The target was methylated-DNA--protein-cysteine methyltransferase from Chloroflexota, possibly a single domain of it.

Target sequence: MNLDEKEIGLTVFETALGWIGVAASGRGIVALNLPRPTREAALSDLRARWPKADLLSEEALGDLGDQLRRYAAGEGVAFRVDLDLSHQTPFRRRVLEATLRIPYGETRSYAWIARQIGKPKAYRAVGQALRANPIPILIPCHRVVASDGGLRGYAGGLEMKRRLLALERG

Starting binder sequence: DEFTDEDIAQLEREMRQALAEVRRARDAGDEEARRETRSELFHLILRYARQMKKRKGGSESYANFMHRLLSSA

Predicted starting complex, target first:
């Protein structure tokens, strides 16, 4: 079931990584778009998906803006924010929830995720679920890498994945 | 339909009450109540933003109210 745009609020946040666009429902964050160079680009990305949703002040999402700014500045932030995963399949939800448990500055393999969700042979499907992650950064799929350290893929491209990993290493 | 000044004032009162309930539930560690009242507050914020968009000077009034609301501890 698609979320009614009347139930979605949009916010954009300026950070050291660029402008981050976020969409939220009453249950929590439904989407985060990776940083763009301008406010207009970040807002345009959100409006392409939710053309009728209202733009809210960042305070409507509590202190998420402060958390994102600290993260973008290189701080080891453990994000505290409600996430709305109600539209994910059970398999994708389990993958994303396992990914949430990877600490800042650490990485895990796709096989590790597969084991965490009780499906140790499903690492291709895990990769697909991670590439479809609607809330990158907050659900840290960039921290999932191949067993040999290879990056394989990322929704925002491998350059962005390398940037986020480098940010977390200091 | 168009909201009157009294409708707006009532909505602002409801938002203050909902925020107080979110904070009370958070302080009590009641996660279910916190999520429920947070959802209620979010929907009130959406309605408020929507109504204030329709009004002359409403964007400034929206920003002022939201700042006052969320600055109160």
């Amino acid at each position: 079931m698609n979320l009614d745009e009347k139930e979605i609020g949009l916010t954009v946040f300026e950070t050291a990584l660029g402008w981050i666009g976020v969409a939220a429902s009453g249950r929590g964050i439904v989407a985060l778009n990776l940083p763009r160079p301008t406010r207009e680009a970040a807002l345009s990305d959100l409006r392409a998906r939710w053309p009728k949703a209202d733009l809210l002040s960042e305070e409507a999402l509590g202190d998420l803006g402060d958390q994102l700014r600290r993260y973008a500045a290189g701080e080891g932030v453990a994000f505290r924010v409600d996430l709305d995963l109600s539209h994910q399949t059970p398999f994708r939800r389990r993958v994303l929830e396992a990914t949430l448990r990877i600490p800042y500055g650490e990485t895990r393999s796709y096989a590790w995720i597969a084991r965490q969700i009780g499906k140790p042979k499903a690492y291709r499907a895990v990769g697909q679920a991670l590439r479809a992650n609607p809330i990158p950064i907050l659900i840290p799929c960039h921290r999932v890498v191949a067993s040999d350290g290879g990056l394989r893929g990322y929704a925002g491209g491998l350059e962005m994945k390398r940037r986020l990993l480098a940010l977390e290493r200091g | 339909d168009e909201f009157t000044d009294e409708d707006i004032a009532q909505l602002e009162r409801e938002m203050r009450q909902a925020l107080a309930e979110v904070r009370r539930a958070r302080d009590a560690g009641d996660e279910e109540a916190r999520r429920e009242t947070r959802s209620e507050l979010f929907h009130l914020i959406l309605r408020y933003a929507r109504q204030m968009k329709k009004r002359k000077g409403g964007s400034e009034s929206y920003a002022n109210f939201m700042h006052r609301l969320l600055s109160s501890a």

All structures and changes in binding described here were computer predictions, with nothing measured at the bench.

Round 1 introduced S39->N, H43->Y and L46->F into the binder, which underperformed the starting design badly in silico. In the binder's second helix, S39 had rested against target G26, H43 had grazed target E7 and G26, and L46 had packed against target E7 and L56. All three replacements were larger, so crowding was plausible, but the variant could not be placed reliably on the target.

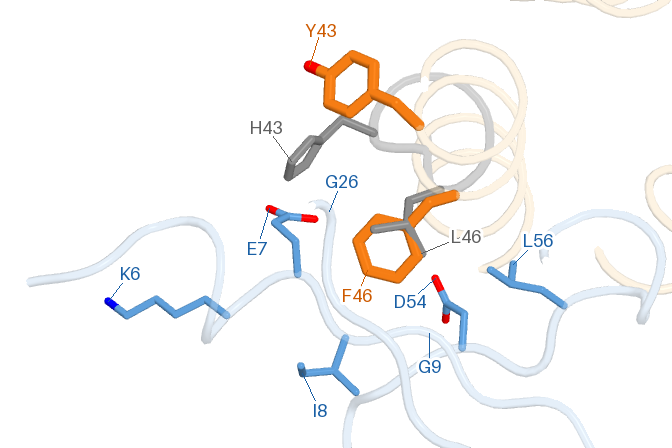
L46->F and H43->Y near target E7, G26 and L56, with old side chains in gray, new ones in orange and target residues in blue. Throughout, dashed lines are the polar contacts of just the one model drawn; some don't hold up in repeat predictions, and the text doesn't count them.

Round 2 tried F42->W and R50->F, and computed binding fell sharply. In the same helix, binder F42 had covered target A24, S25, G26 and L56, while R50 had made a salt bridge to target D54 and a hydrogen bond to the backbone of target K6. Phenylalanine could supply neither bond, and tryptophan may have been too bulky. No dependable complex emerged.

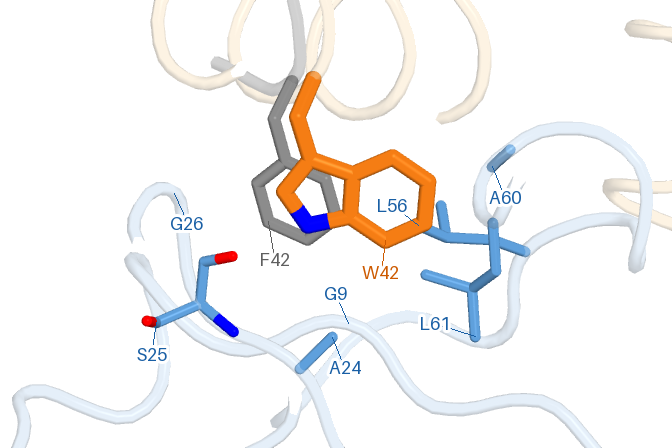
F42->W, laid onto the earlier design's pose, near target A24, S25, G26 and L56.

With R34->H and Y62->T, round 3 was inferior by the score. Binder R34, in the second helix, had formed a salt bridge with target D82. Y62, in the third, had packed against target S57 and hydrogen-bonded to its backbone. Neither shorter replacement kept a steady contact, and either loss could have mattered.

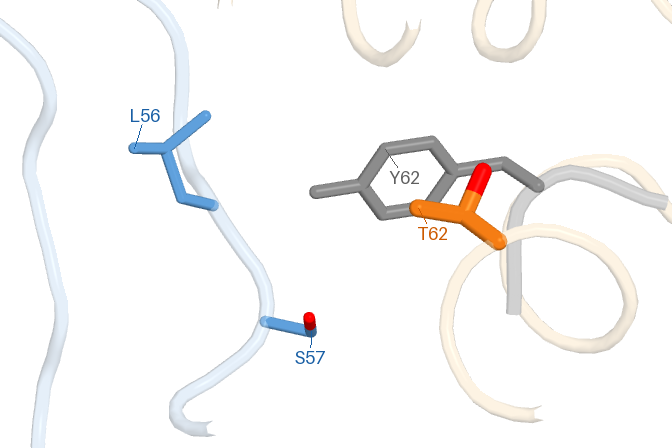
Y62->T beside target L56 and S57.

In round 4, R38->G and M66->K were predicted to impair binding severely. Binder R38 had tied the second helix to two target loops, through a salt bridge to D82 and a hydrogen bond to the G26 backbone. Glycine removed both possibilities and also tends to destabilize helices. M66, in the third helix, had only brushed target S57, making R38 the likelier cause, although the variant's placement was uncertain.

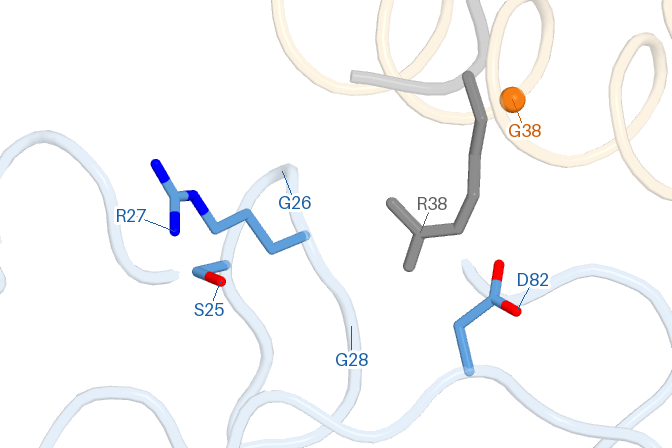
R38->G near target S25, G26 and D82.

Round 5 combined F42->I, A49->L and R50->E and was far inferior by the score. Isoleucine lacked the flat ring that had lain over target A24 to G26, and glutamate put a negative charge where arginine had paired with target D54. Binder A49 had made only slight contact with target L56. Without a reliable complex, the three effects could not be separated.

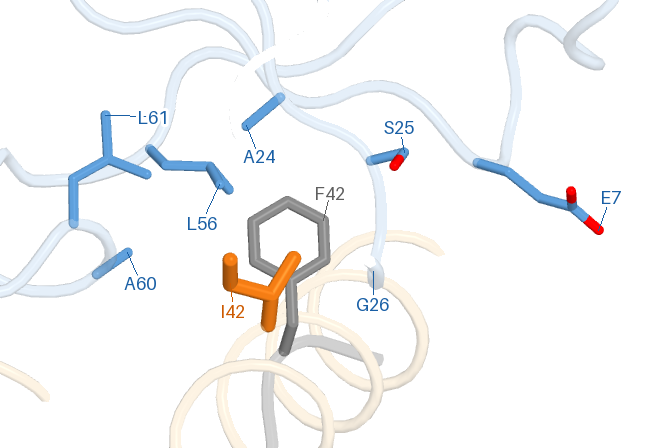
F42->I near target A24, S25, G26 and L56.

S39->D and R50->V followed in round 6, where computed binding dropped steeply and no clear binding mode remained. Aspartate added a charge next to target G26. Valine, short and nonpolar, could not replace the arginine's bonds to target D54 and K6.

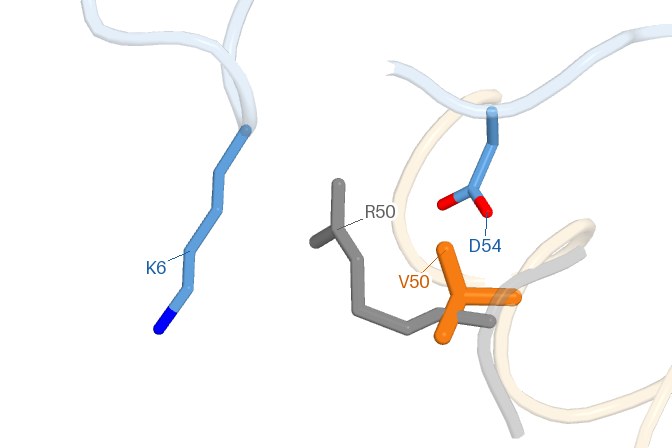
R50->V near target K6 and D54.

Round 7 paired S39->D with K53->Q and underperformed in silico. Binder D39 still packed against target G26, while position 53, in the second helix, traded its salt bridge with target D54 for a hydrogen bond to the backbone of target L55. Either the added acid or the lost base might have suited this acidic surface poorly. Since the complex survived with D39, R50->V looked like the main problem in round 6.

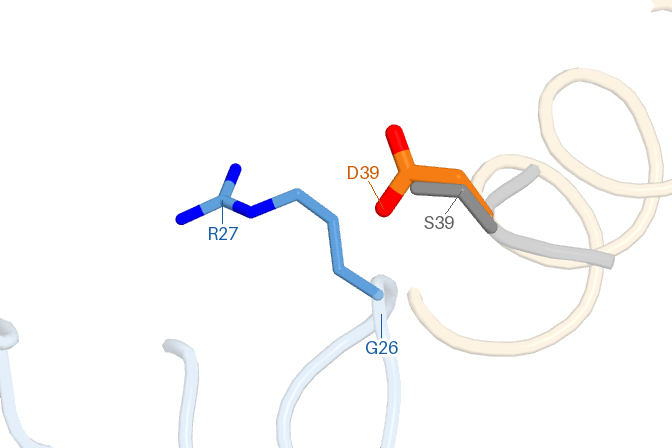
S39->D beside target G26 and R27.

For round 8, R34->Q and R38->E, the prediction was a large loss of binding. Both binder arginines had paired with target D82. Making one neutral and the other negative probably turned attraction into repulsion, though the binder's position was too uncertain to show it.

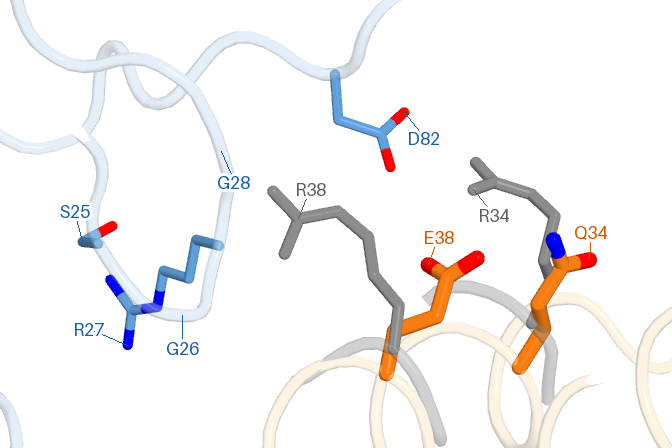
R38->E and R34->Q near target G26, R27 and D82.

Round 9 brought A49->H, Y62->F and H67->R, which together outperformed the starting design in silico. Where alanine had hardly reached the target, binder H49 packed against target D54 and L56 and hydrogen-bonded to D54 and the L55 backbone. F62 gave up tyrosine's hydrogen bond but packed against target A60 as well as S57. In the third helix, R67 formed a salt bridge with target E59, whereas histidine had made no lasting contact.

The new contacts apparently outweighed the packing lost by binder F42 on target L56, I45 on target A60 and L70 on target E59. No single mutation could be credited, and all three were carried forward in what became the best design so far.

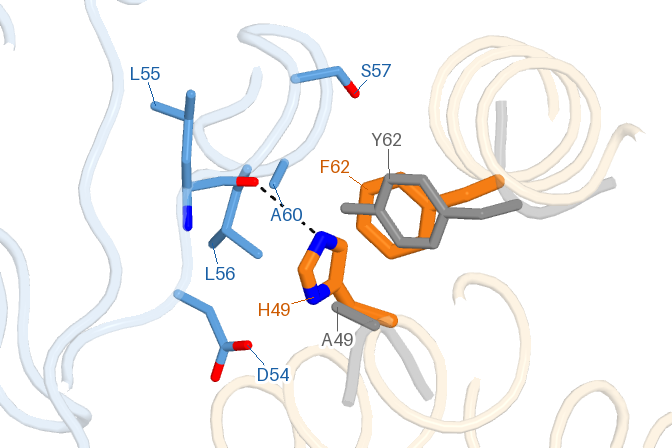
Y62->F and A49->H near target D54, L55, L56, S57 and A60.

In round 10, R50->Y and R67->N left the binder far inferior by the score to the best design so far. The arginines had formed salt bridges with target D54 and E59, respectively. Both replacements could make hydrogen bonds, but neither carried a positive charge, a likely reason why no convincing complex formed.

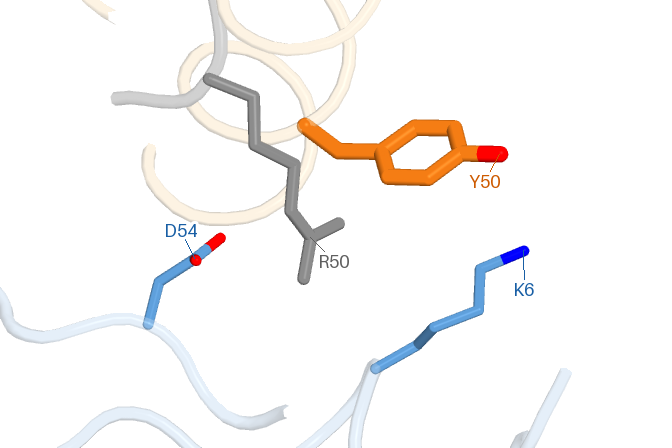
R50->Y near target K6 and D54.

Round 11 tested F42->A, H43->D and L70->V, and computed binding went down greatly. Alanine removed the ring covering target A24 to G26, and aspartate brought a like charge toward target E7. Binder L70 had only skimmed target E59, A60 and G62, so shortening it seemed less important. The binder's placement was again unresolved.

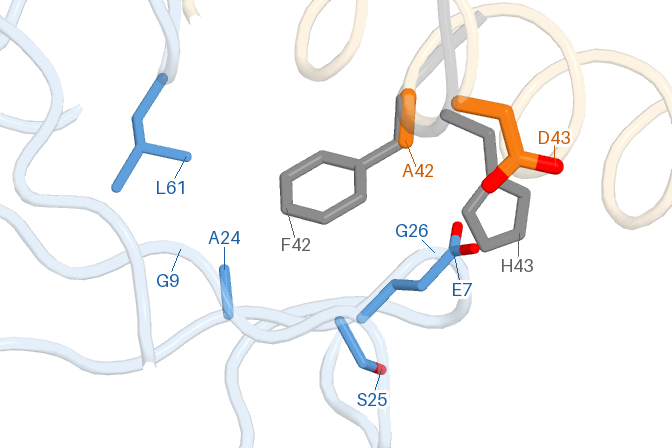
F42->A and H43->D, laid onto the earlier design's pose, near target E7, A24, S25 and G26.

After K53->Y and F62->S in round 12, computed binding was essentially unchanged. Binder Y53 packed against target L55 in place of the salt bridge to D54, and S62 kept only a faint contact with target S57. Binder H49 shifted its hydrogen bonding from target D54 to S57, F42 regained target L56, and binder E31 no longer sat near the like charge of target D82.

Gains and losses seemed to cancel, and the mutations were not kept. A ring at position 62 was evidently dispensable here, which cast more suspicion on R34->H in round 3.

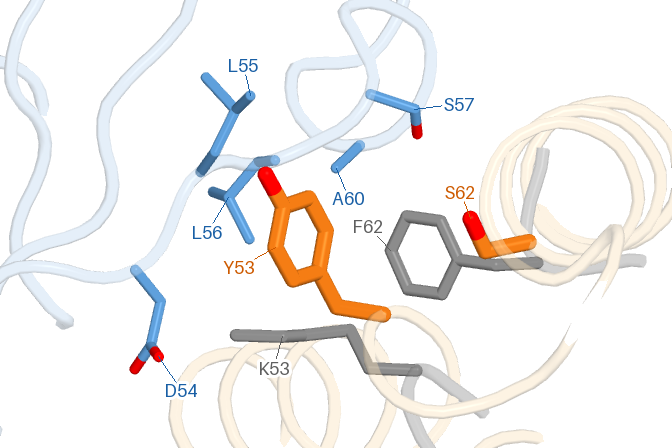
K53->Y and F62->S near target D54, L55, S57 and A60.

Round 13 made R38->D and F42->L and underperformed by a wide margin in silico. Binder R38 had bonded to the backbone of target S25 and G26 and paired with D82, which aspartate would tend to repel. Leucine stayed hydrophobic but lacked phenylalanine's flat face. Neither explanation could be checked against a trustworthy structure.

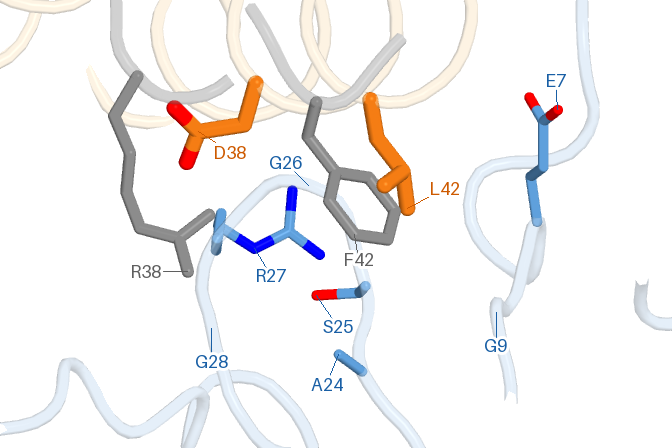
F42->L and R38->D near target A24, S25, G26 and R27.

F42->R, F62->E and R67->M, in round 14, were predicted to weaken binding drastically. Charges replaced the binder rings on target A24 to G26 and on target S57 and A60, while methionine could not form the salt bridge to target E59. With the binding mode undefined, any of these could have contributed.

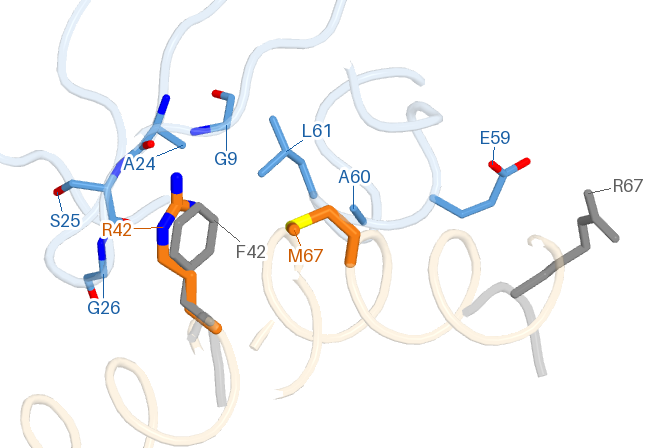
F42->R and R67->M, laid onto the earlier design's pose, near target A24, S25, G26 and E59.

Round 15 carried F42->Y, R50->M and M66->S and proved much inferior by the score, with no settled complex. Tyrosine added only a hydroxyl to the ring over target A24 to G26. However, the binder also lost the charge facing target D54 and the methionine packed against target E59, so tyrosine's own effect remained unknown.

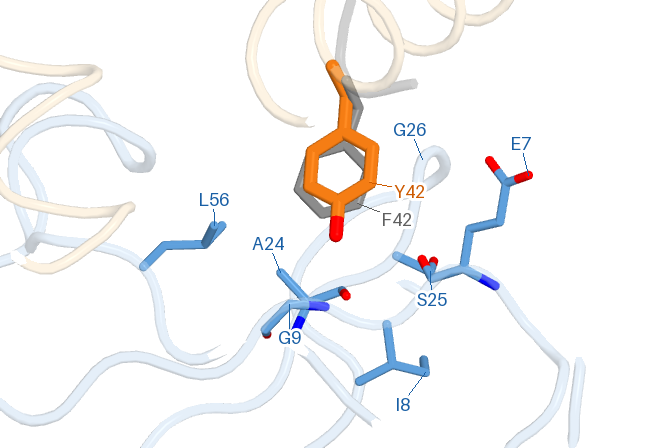
F42->Y, laid onto the earlier design's pose, near target A24, S25 and G26.

In round 16, F42->M and I45->L sent computed binding far down and left the docking uncertain. Binder I45, in the second helix, had only a marginal contact with target A60, and leucine was a conservative substitute. This pointed toward position 42, where a flexible methionine perhaps covered the small residues at target A24 to G26 less well than a rigid ring.

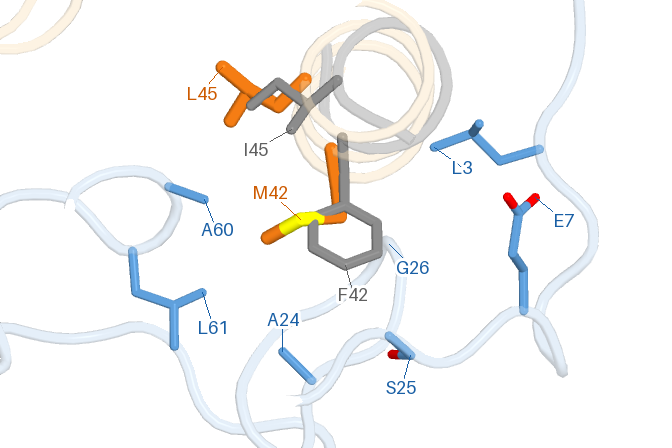
F42->M and I45->L near target A24, S25, G26 and A60.

Round 17 introduced V22->M and R47->L, which were predicted to improve binding. Neither position, in the binder's first and second helices respectively, made steady contact with the target before or after. Elsewhere, binder M66 and L70 gained packing against target A60, and binder E31 was no longer close to target D82. Binder H49 lost its hydrogen bond to target D54, and K53 its salt bridge.

The mutations may have adjusted how the helices sat together, but the contacts did not establish a cause. Both were carried forward into the new best design so far.

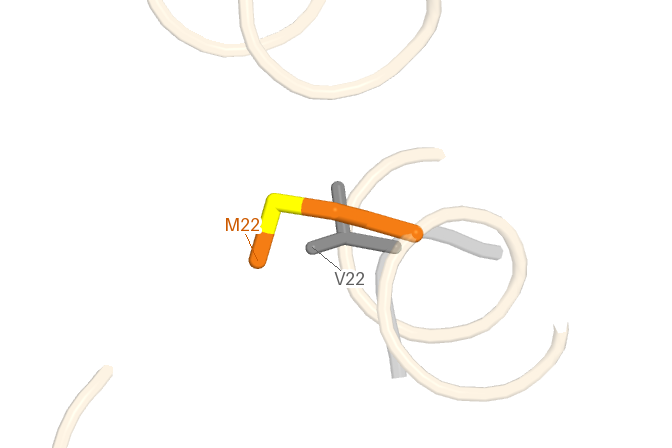
V22->M, with no target residue close enough to be drawn.

With R34->M, L46->K and F62->Y, round 18 underperformed heavily in silico and yielded no credible complex. Methionine removed a charge that had paired with target D82, and lysine placed one where leucine had packed against target E7 and L56. These seemed likelier causes than tyrosine at binder position 62, beside target A60, since the starting design had accommodated it.

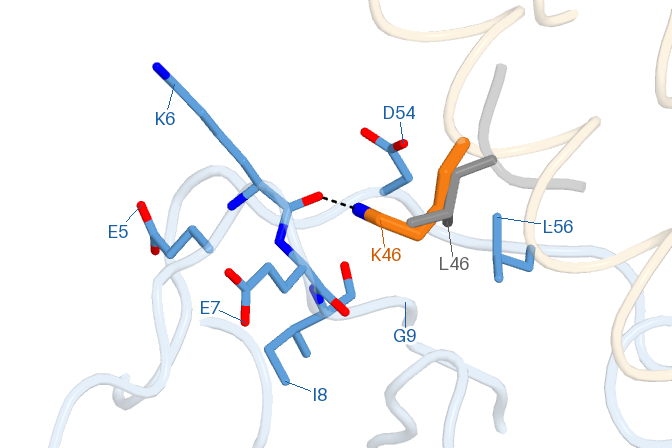
L46->K near target E7, D54 and L56.

The best design overall came from round 17 and differed from the start by V22->M, R47->L, A49->H, Y62->F and H67->R. It was far superior to the start by the score, and its interface was predicted with confidence.

Final binder sequence: DEFTDEDIAQLEREMRQALAEMRRARDAGDEEARRETRSELFHLILLYHRQMKKRKGGSESFANFMRRLLSSA

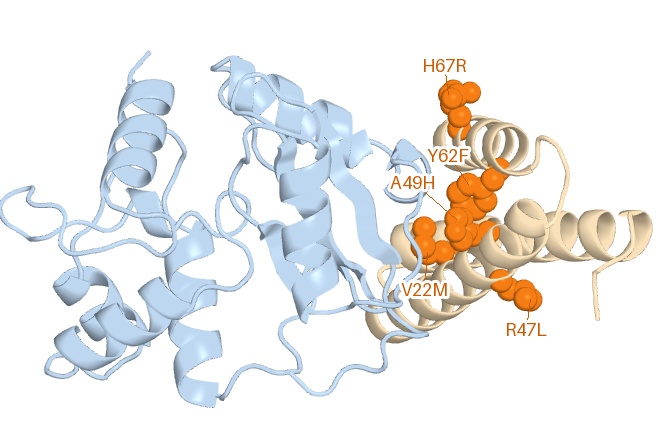
The whole final complex, with the target in pale blue, the binder in pale orange and side chains that differ from the start as orange spheres.

Taken together, the predictions favored a hydrophobic center flanked by positive charges, although every round changed several residues and each position's role remained an inference. The center was on the binder's second helix, with phenylalanine at 42 over target A24 to G26, leucine at 46 against target E7 and L56, and a small serine at 39 beside target G26. Around it, the favored residues were arginines at 34 and 38 for target D82, arginine at 50 for target D54 and the K6 backbone, and histidine at 49 against target D54 and L56.

On the binder's third helix, the predictions favored arginine at 67 for target E59 and nonpolar side chains at 62, 66 and 70 around target A60. Positions 53 and 62 appeared the most adaptable. The changes to avoid were replacing F42, putting bulk or charge at 46, and neutralizing or reversing the arginines that faced the target's acidic residues.